The starting design is a 64-residue minibinder with three helices, modelled against a VRR-NUC domain-containing protein from Leptospira.

Starting binder: MERLKKLFKEYLKKLGSENMKKQSEKAFEKRVKRLEAIGDEEKRKKIVEILEKKLSDFIKELKQ

Target: MKTNKSILRDPSEAQEQSALVHLLEVTYPNLKYRVGMESGKRNPLIAKKQGVSSGWSDFHFPYARNGKIGLWIELKKKGEKLFKADGITPKDKRIKNQIETGSFLVKQNHEFHFAFGAEEAFKIIRNYFKEERP

Predicted complex (target, then binder):
């Protein structure tokens, strides 16, 4: 089990999620949003029975802005690779599902982004709300 | 090689995230440079055809 023995390690995806939540709480205290349960342990059979599907983004902000009807962000740790060396093939099936879901969201007039680290995600969110704060 | 690059531009338009596009472009550009350095024309042509098929297939999957 990895522990926090060294603060020199790159943050995990879960740590980036916590950092982003903190930034949102400080900056947008009235913000309404949903965060997926990505970091928790989950029995695959129970998750399937409860209707949990793969490929949905970590964060959803149900605000209409800039002609879009919502903002979705798939948060990744810094340095995560999405594609194989050819630049075309998704690294694995999980990432392929996330790309396809993201494409679907864009076609439904949402804004979708992968973000690598909390700081990058926060910049995207601030830009989405730059004309009108939540 | 021109068809491959055209298909890649079409593929990029279907990606929904600027960060995803940047990763894809960087990796693809490296791949193209390596292909252009292959002296064996028949080998290069076969690899290009494989990549064109991958792009065409994935574009179809993303058309929804």
């Amino acid at each position: 089990m990895k522990t926090n023995k060294s603060i020199l390690r790159d943050p995990s995806e879960a740590q980036e999620q916590s950092a982003l939540v903190h930034l949102l709480e400080v900056t947008y205290p009235n913000l309404k949003y949903r965060v997926g349960m990505e970091s928790g342990k989950r029995n695959p059979l129970i998750a399937k029975k409860q209707g949990v599907s793969s490929g949905w983004s970590d964060f959803h902000f149900p605000y209409a802005r800039n002609g879009k009807i919502g903002l979705w962000i798939e948060l990744k740790k810094k340095g995560e690779k999405l594609f194989k060396a050819d630049g075309i093939t998704p690294k694995d099936k999980r990432i392929k599902n996330q790309i396809e879901t993201g494409s679907f969201l864009v076609k439904q007039n949402h804004e979708f982004h992968f973000a690598f680290g909390a700081e990058e995600a926060f910049k995207i969110i601030r830009n989405y709300f730059k004309e009108e704060r939540p | 090689m021109e068809r491959l690059k055209k298909l890649f531009k079409e593929y990029l338009k279907k990606l929904g995230s600027e960060n995803m596009k940047k990763q894809s472009e960087k990796a693809f550009e490296k791949r193209v440079k390596r292909l252009e350095a292959i002296g064996d024309e028949e080998k290069r042509k076969k690899i290009v055809e494989i990549l064109e098929k991958k792009l065409s297939d994935f574009i179809k999957e993303l058309k929804q």

All structures and binding effects here are computed, and would need experiments to confirm them.

The binder gathers around a target loop running from Glu80 to Pro90. Binder Phe8, Tyr11, Phe28 and Leu55 surround the loop's Ile88, while binder Met20, Gln23 and Ser24 lie against its Phe83. Binder Ser17 and Asn19 hydrogen-bond to a target strand at Phe114, and the third helix reaches along the target helix bearing Lys96 to Lys107. Each variant is made from the current lead, the best design so far, and compared with it.

## Variant 1: Tyr11 to Leu, Leu62 to Ser

Binder Tyr11, in the first helix, touches target Ile88 and hydrogen-bonds to its backbone. Leu62, in the third, rests on target Glu100 and bonds through its backbone to Ser103. Replacing both is predicted to destabilize the complex. No reliable pose emerges; losing either the tyrosine hydroxyl or the leucine's packing could be responsible.

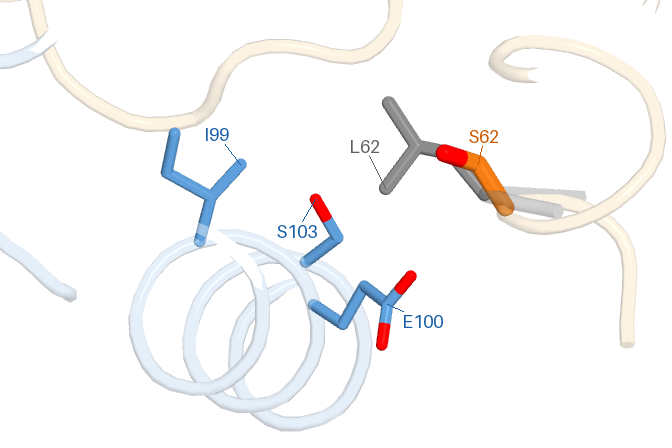
Leu62 to Ser, with the old side chain gray, the new one orange, and target Ile99, Glu100 and Ser103 blue. Dashes in these pictures mark polar contacts in a single prediction; a bond that most other predictions lack is treated as absent in the text.

## Variant 2: Phe28 to Asp

Phe28, in the binder's second helix, lies against target Ile88. With aspartate there, predicted binding is weaker. The binder's placement is uncertain, but a short, charged side chain is probably a poor partner for nonpolar isoleucine.

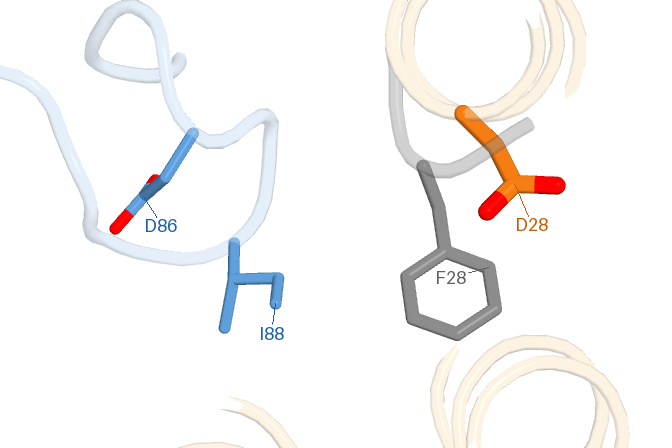
Phe28 to Asp, beside target Asp86 and Ile88.

## Variant 3: Leu15 to Tyr, Phe28 to Tyr

Leu15, in a binder loop, grazes target Phe83 and Ile99, while Phe28 contacts target Ile88. The variant is predicted to bind worse. Its contacts cannot be assigned reliably, and either extra bulk at 15 or a polar hydroxyl at 28 might be unwelcome.

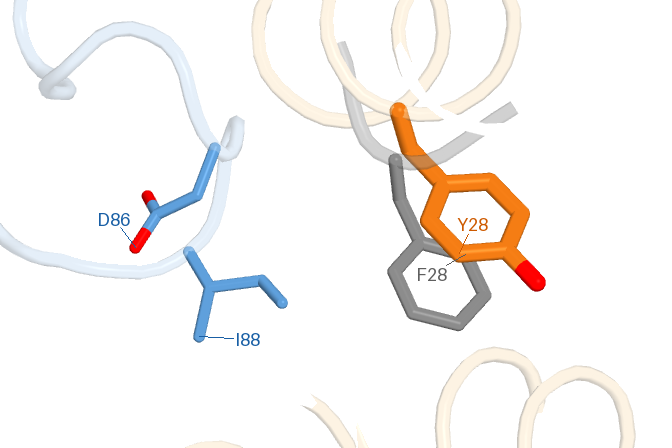
Phe28 to Tyr, beside target Asp86 and Ile88.

## Variant 4: Ser24 to Gln, Lys63 to Trp

Ser24, in the second helix, touches target Phe83 and hydrogen-bonds to the Gly87 backbone. Near the binder's end, the Lys63 backbone bonds to target Lys107. These substitutions are expected to reduce affinity. The model settles on no dependable arrangement; glutamine may be too long for the serine's space, though tryptophan could also contribute.

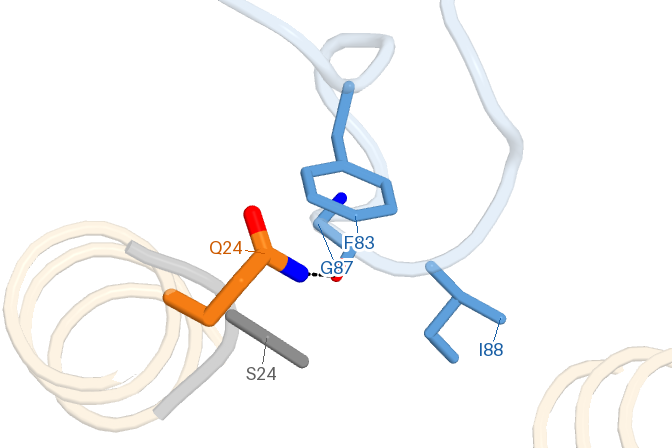
Ser24 to Gln, with target Phe83, Gly87 and Ile88.

## Variant 5: Lys63 to Arg

This substitution keeps the positive charge where binder Lys63 meets target Lys107. Predicted binding is essentially unchanged, so the current lead stays. Arginine makes the same hydrogen bond, presumably because it comes from the backbone, which both residues share.

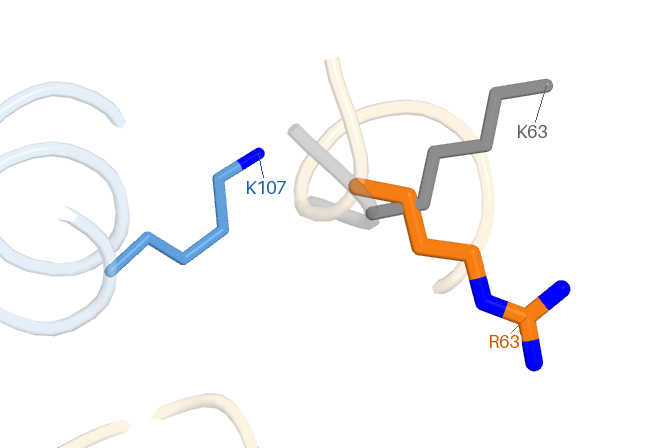
Lys63 to Arg, next to target Lys107.

## Variant 6: Lys14 to His

Lys14, in the binder's first helix, hydrogen-bonds through its backbone to target Ser103. The modelled interface holds steady with histidine, which is not adopted. The bond persists, suggesting that this contact asks little of the side chain.

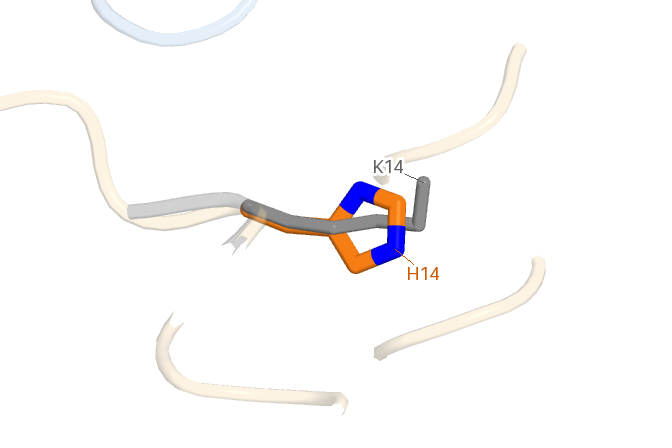
Lys14 to His, with no target residue near enough to draw.

## Variant 7: Met20 to Trp, Ser24 to Asp

From the second helix, Met20 reaches a hydrophobic patch of target Leu82, Phe83, Ile99 and Phe114. Ser24 meets target Phe83 and Gly87. Predicted binding is far weaker after the double substitution. There is no trustworthy pose, but a bulky indole could crowd the patch, and aspartate could be costly to bury.

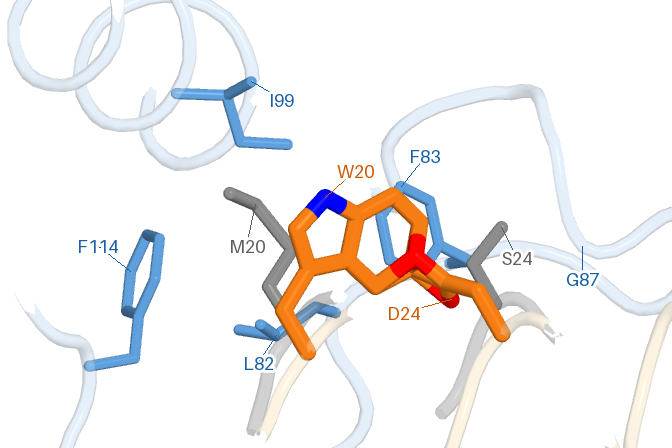
Met20 to Trp and Ser24 to Asp, laid onto the earlier design's pose, with target Leu82, Phe83, Gly87, Ile99 and Phe114.

## Variant 8: Gly16 to Gln, Gln23 to Glu

Gly16, in the binder loop, brushes target Val106 and Phe112. Gln23, in the second helix, hydrogen-bonds to the backbone of target Glu80 and Leu82 and lies against Leu82 and Phe83. The pair is predicted to destabilize the complex. The new geometry is unresolved. Glutamate cannot donate hydrogen bonds as glutamine does, and the loop may also need glycine's flexibility.

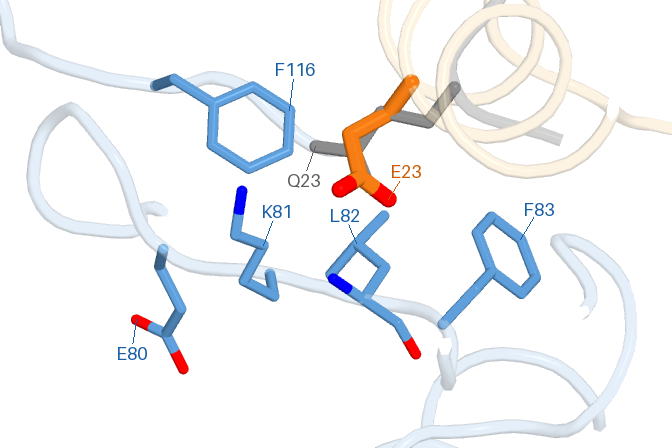
Gln23 to Glu, with target Glu80 to Phe83 and Phe116.

## Variant 9: Met20 to Ala

Here the binder side chain touching target Leu82, Phe83, Ile99 and Phe114 shrinks to a methyl group. The modelled interface improves greatly, and this variant becomes the current lead. Ala20 still touches Phe83 and Phe114, and binder Leu15 now settles against Phe83. Methionine probably takes up room that its neighbours can use better: a residue with many contacts can still be too large.

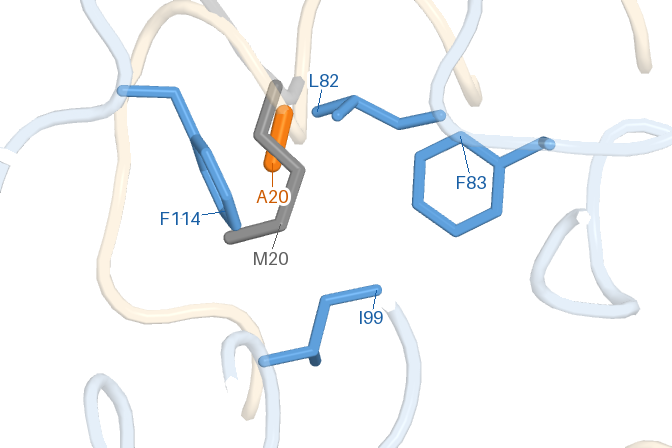
Met20 to Ala, facing target Leu82, Phe83, Ile99 and Phe114.

## Variant 10: Leu55 to Phe

Leu55, in the third helix, is among the binder residues surrounding target Ile88. Phenylalanine is expected to reduce affinity sharply. It still touches Ile88, but binder Phe28 no longer does, and binder Lys54 loses the hydrogen bond it makes to target Thr89 in the current lead. The larger ring appears to displace its neighbours.

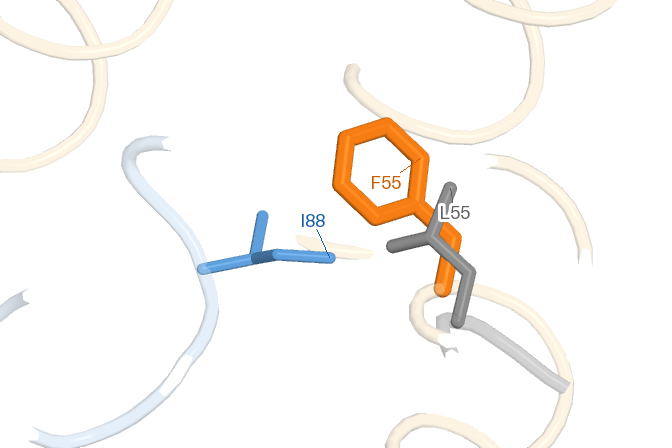
Leu55 to Phe, against target Ile88.

## Variant 11: Gln23 to Tyr, Ser24 to Ala

Both binder residues touch target Phe83 and bond to the target loop's backbone, Gln23 at Glu80 and Leu82, Ser24 at Gly87. This variant is predicted to bind much worse. No convincing placement is found. Losing the amide or the hydroxyl could matter, and this pair alone cannot separate them.

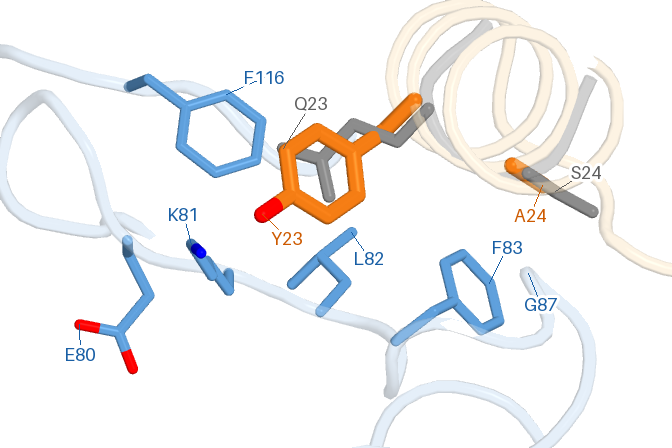
Gln23 to Tyr and Ser24 to Ala, with target Glu80 to Phe83, Gly87 and Phe116.

## Variant 12: Ala27 to Tyr

Ala27, in the second helix, only skims target Lys84, Ala85 and Gly87. Tyrosine leaves expected affinity about the same and is not kept. Its ring brushes more of the loop without packing firmly, which may explain the result. New contacts from binder Lys54 to target Ile88 and binder Leu62 to target Ser103 bring no evident benefit.

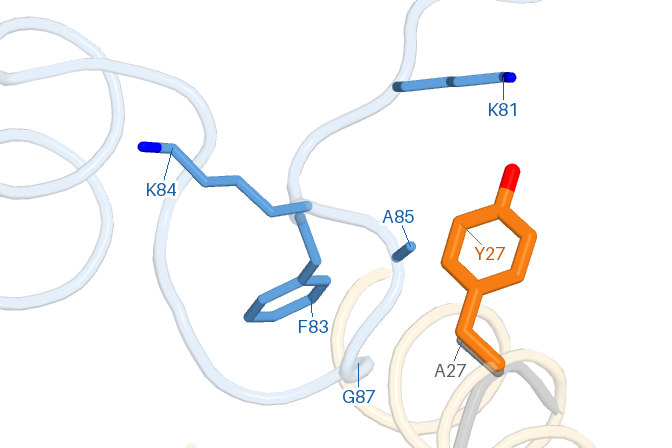
Ala27 to Tyr, near target Lys81, Phe83, Lys84, Ala85 and Gly87.

## Variant 13: Gln23 to Tyr

Binder Gln23, bonded to target Glu80 and Leu82, now changes alone. The modelled interface deteriorates severely. Tyrosine gives up the loop contacts and lies against target Phe116. Binder Ser17 also loses its packing with target His113, and binder Lys54 its bond to Thr89. The glutamine amide likely anchors the loop, and this substitution is enough to account for variant 11.

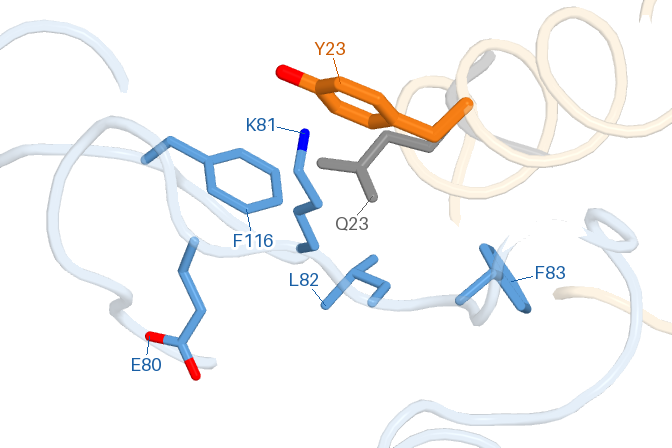
Gln23 to Tyr, with target Glu80 to Phe83 and Phe116.

## Variant 14: Ala20 to Met, Phe58 to Tyr

Binder Ala20 touches target Phe83 and Phe114, and Phe58, in the third helix, rests on target Pro90. Together the substitutions are predicted to destabilize the complex greatly. Tyr58 contacts target Ile88, Thr89 and Pro90. Methionine regains its old patch, while binder Leu15 and Ser17 lose their packing against Phe83 and Phe114 respectively. Renewed crowding at 20 is plausible, although tyrosine's share is not isolated here.

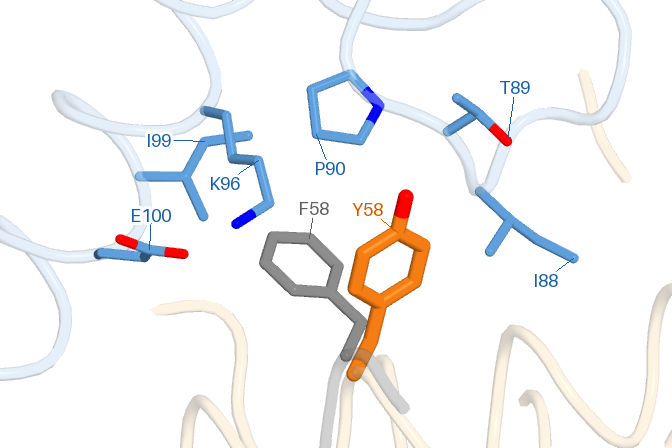
Phe58 to Tyr, with target Ile88 to Pro90, Lys96, Ile99 and Glu100.

## Variant 15: Ser17 to Asp

Ser17, in the binder loop, lies along target Phe112, His113 and Phe114 and bonds to the Phe114 backbone. Predicted binding is about as strong with aspartate, and the current lead stands. Asp17 keeps these contacts and adds a hydrogen bond to His113, perhaps offset by the cost of stripping water from a charge.

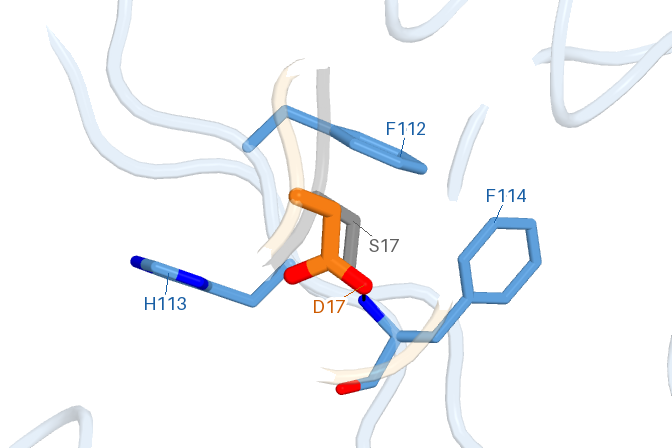
Ser17 to Asp, along target Phe112, His113 and Phe114.

## Variant 16: Ala27 to Asn, Arg31 to Glu

In the second helix, Ala27 lightly touches target Lys84, Ala85 and Gly87, and Arg31 leans on target Asp86. The pair is expected to enhance affinity and joins Ala20 in the current lead. Asn27 hydrogen-bonds to the Lys84 backbone and sits against Gly87. Glu31 still touches Asp86, as binder Leu51 now does. The new bond may help, but neither substitution can be credited alone, and the contacts do not explain why glutamate is accepted beside a like charge.

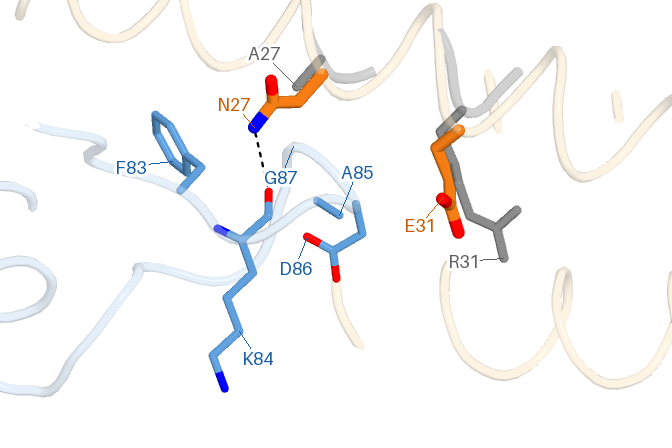
Ala27 to Asn and Arg31 to Glu, with target Phe83 to Gly87.

## Variant 17: Ser24 to Ala

This substitution removes the binder hydroxyl that bonds to target Gly87. The predicted stability of the complex hardly changes, and serine stays. Ala24 loses the bond but still touches target Phe83, so small size may matter more here than hydrogen bonding.

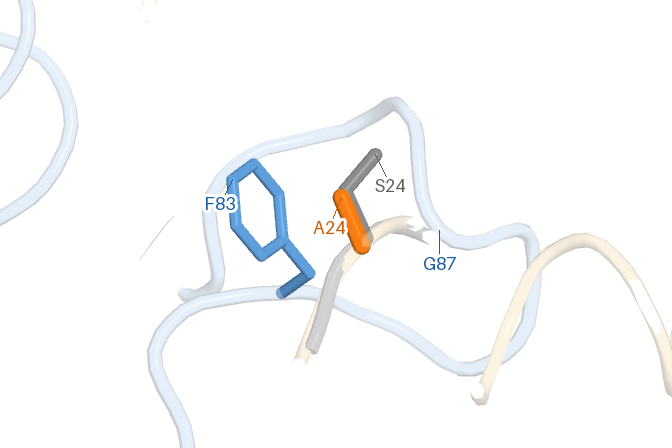
Ser24 to Ala, beside target Phe83 and Gly87.

## Variant 18: Phe58 to Tyr

In the current lead, Phe58 contacts target Ile88, Thr89, Pro90 and Lys96. The tyrosine variant is predicted to bind about equally well and is not carried forward. It retains all these partners except Thr89. Either ring seems to fit, which points toward methionine as the problem in variant 14, although the backgrounds differ.

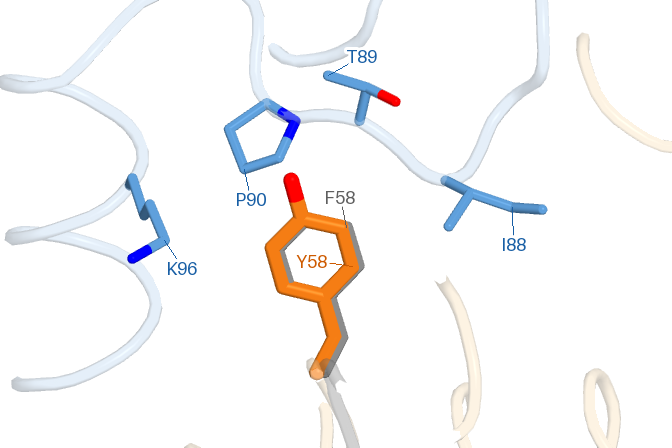
Phe58 to Tyr, with target Ile88, Thr89, Pro90 and Lys96.

## Variant 19: Leu55 to Ala

Binder Leu55, against target Ile88, is shortened. Expected affinity stays level, and leucine is retained. Ala55 still touches Ile88, but binder Leu51 and Phe58 leave it, and Asn27 stops packing against target Gly87. Phe58 gains target Ile99 and Glu100, possibly compensating. This position seems to tolerate lost bulk better than added bulk.

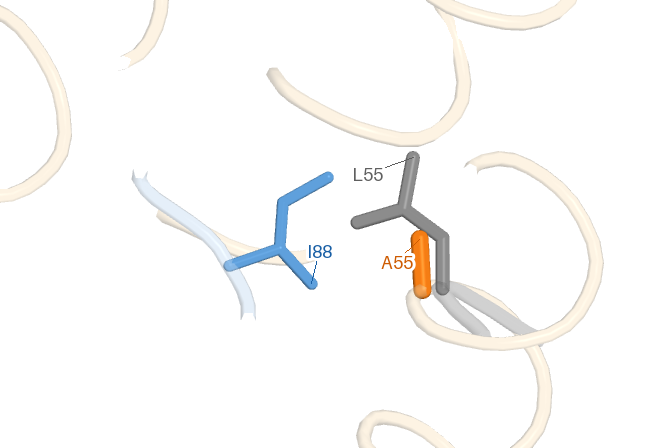
Leu55 to Ala, against target Ile88.

## The resulting design

The best design is variant 16, carrying Met20 to Ala, Ala27 to Asn and Arg31 to Glu. It is predicted to bind far better than the starting design, with a confidently modelled interface.

Final binder: MERLKKLFKEYLKKLGSENAKKQSEKNFEKEVKRLEAIGDEEKRKKIVEILEKKLSDFIKELKQ

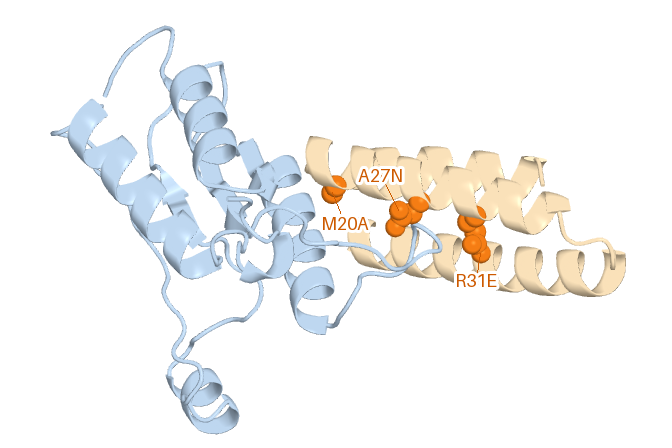
The final complex, with the target pale blue, the binder pale orange and the substituted side chains as orange spheres.

The predictions favor a binder that fits closely around target Phe83 and Ile88. Near Phe83, they favor small side chains, alanine at binder position 20 and serine or alanine at 24, with Leu15 packing alongside. Around Ile88, the modelled interface uses hydrophobic or aromatic binder residues at 8, 11, 28, 51, 55 and 58. Position 55 accepts leucine or alanine, and 58 phenylalanine or tyrosine.

Polar binder residues hold the target's backbone: glutamine at 23, serine or aspartate at 17, and the untested Asn19. Asn27 joins them, though it is supported only together with Glu31. Binder Lys54 and Glu61, also untested, form salt bridges with target Asp86 and Lys96, while positions 14 and 63 act through their backbones.

The predictions argue against bulky residues at 20, a larger ring at 55, a negative charge at 28 and losing the amide at 23. Overall, they favor side chains that leave their neighbours room to reach the target.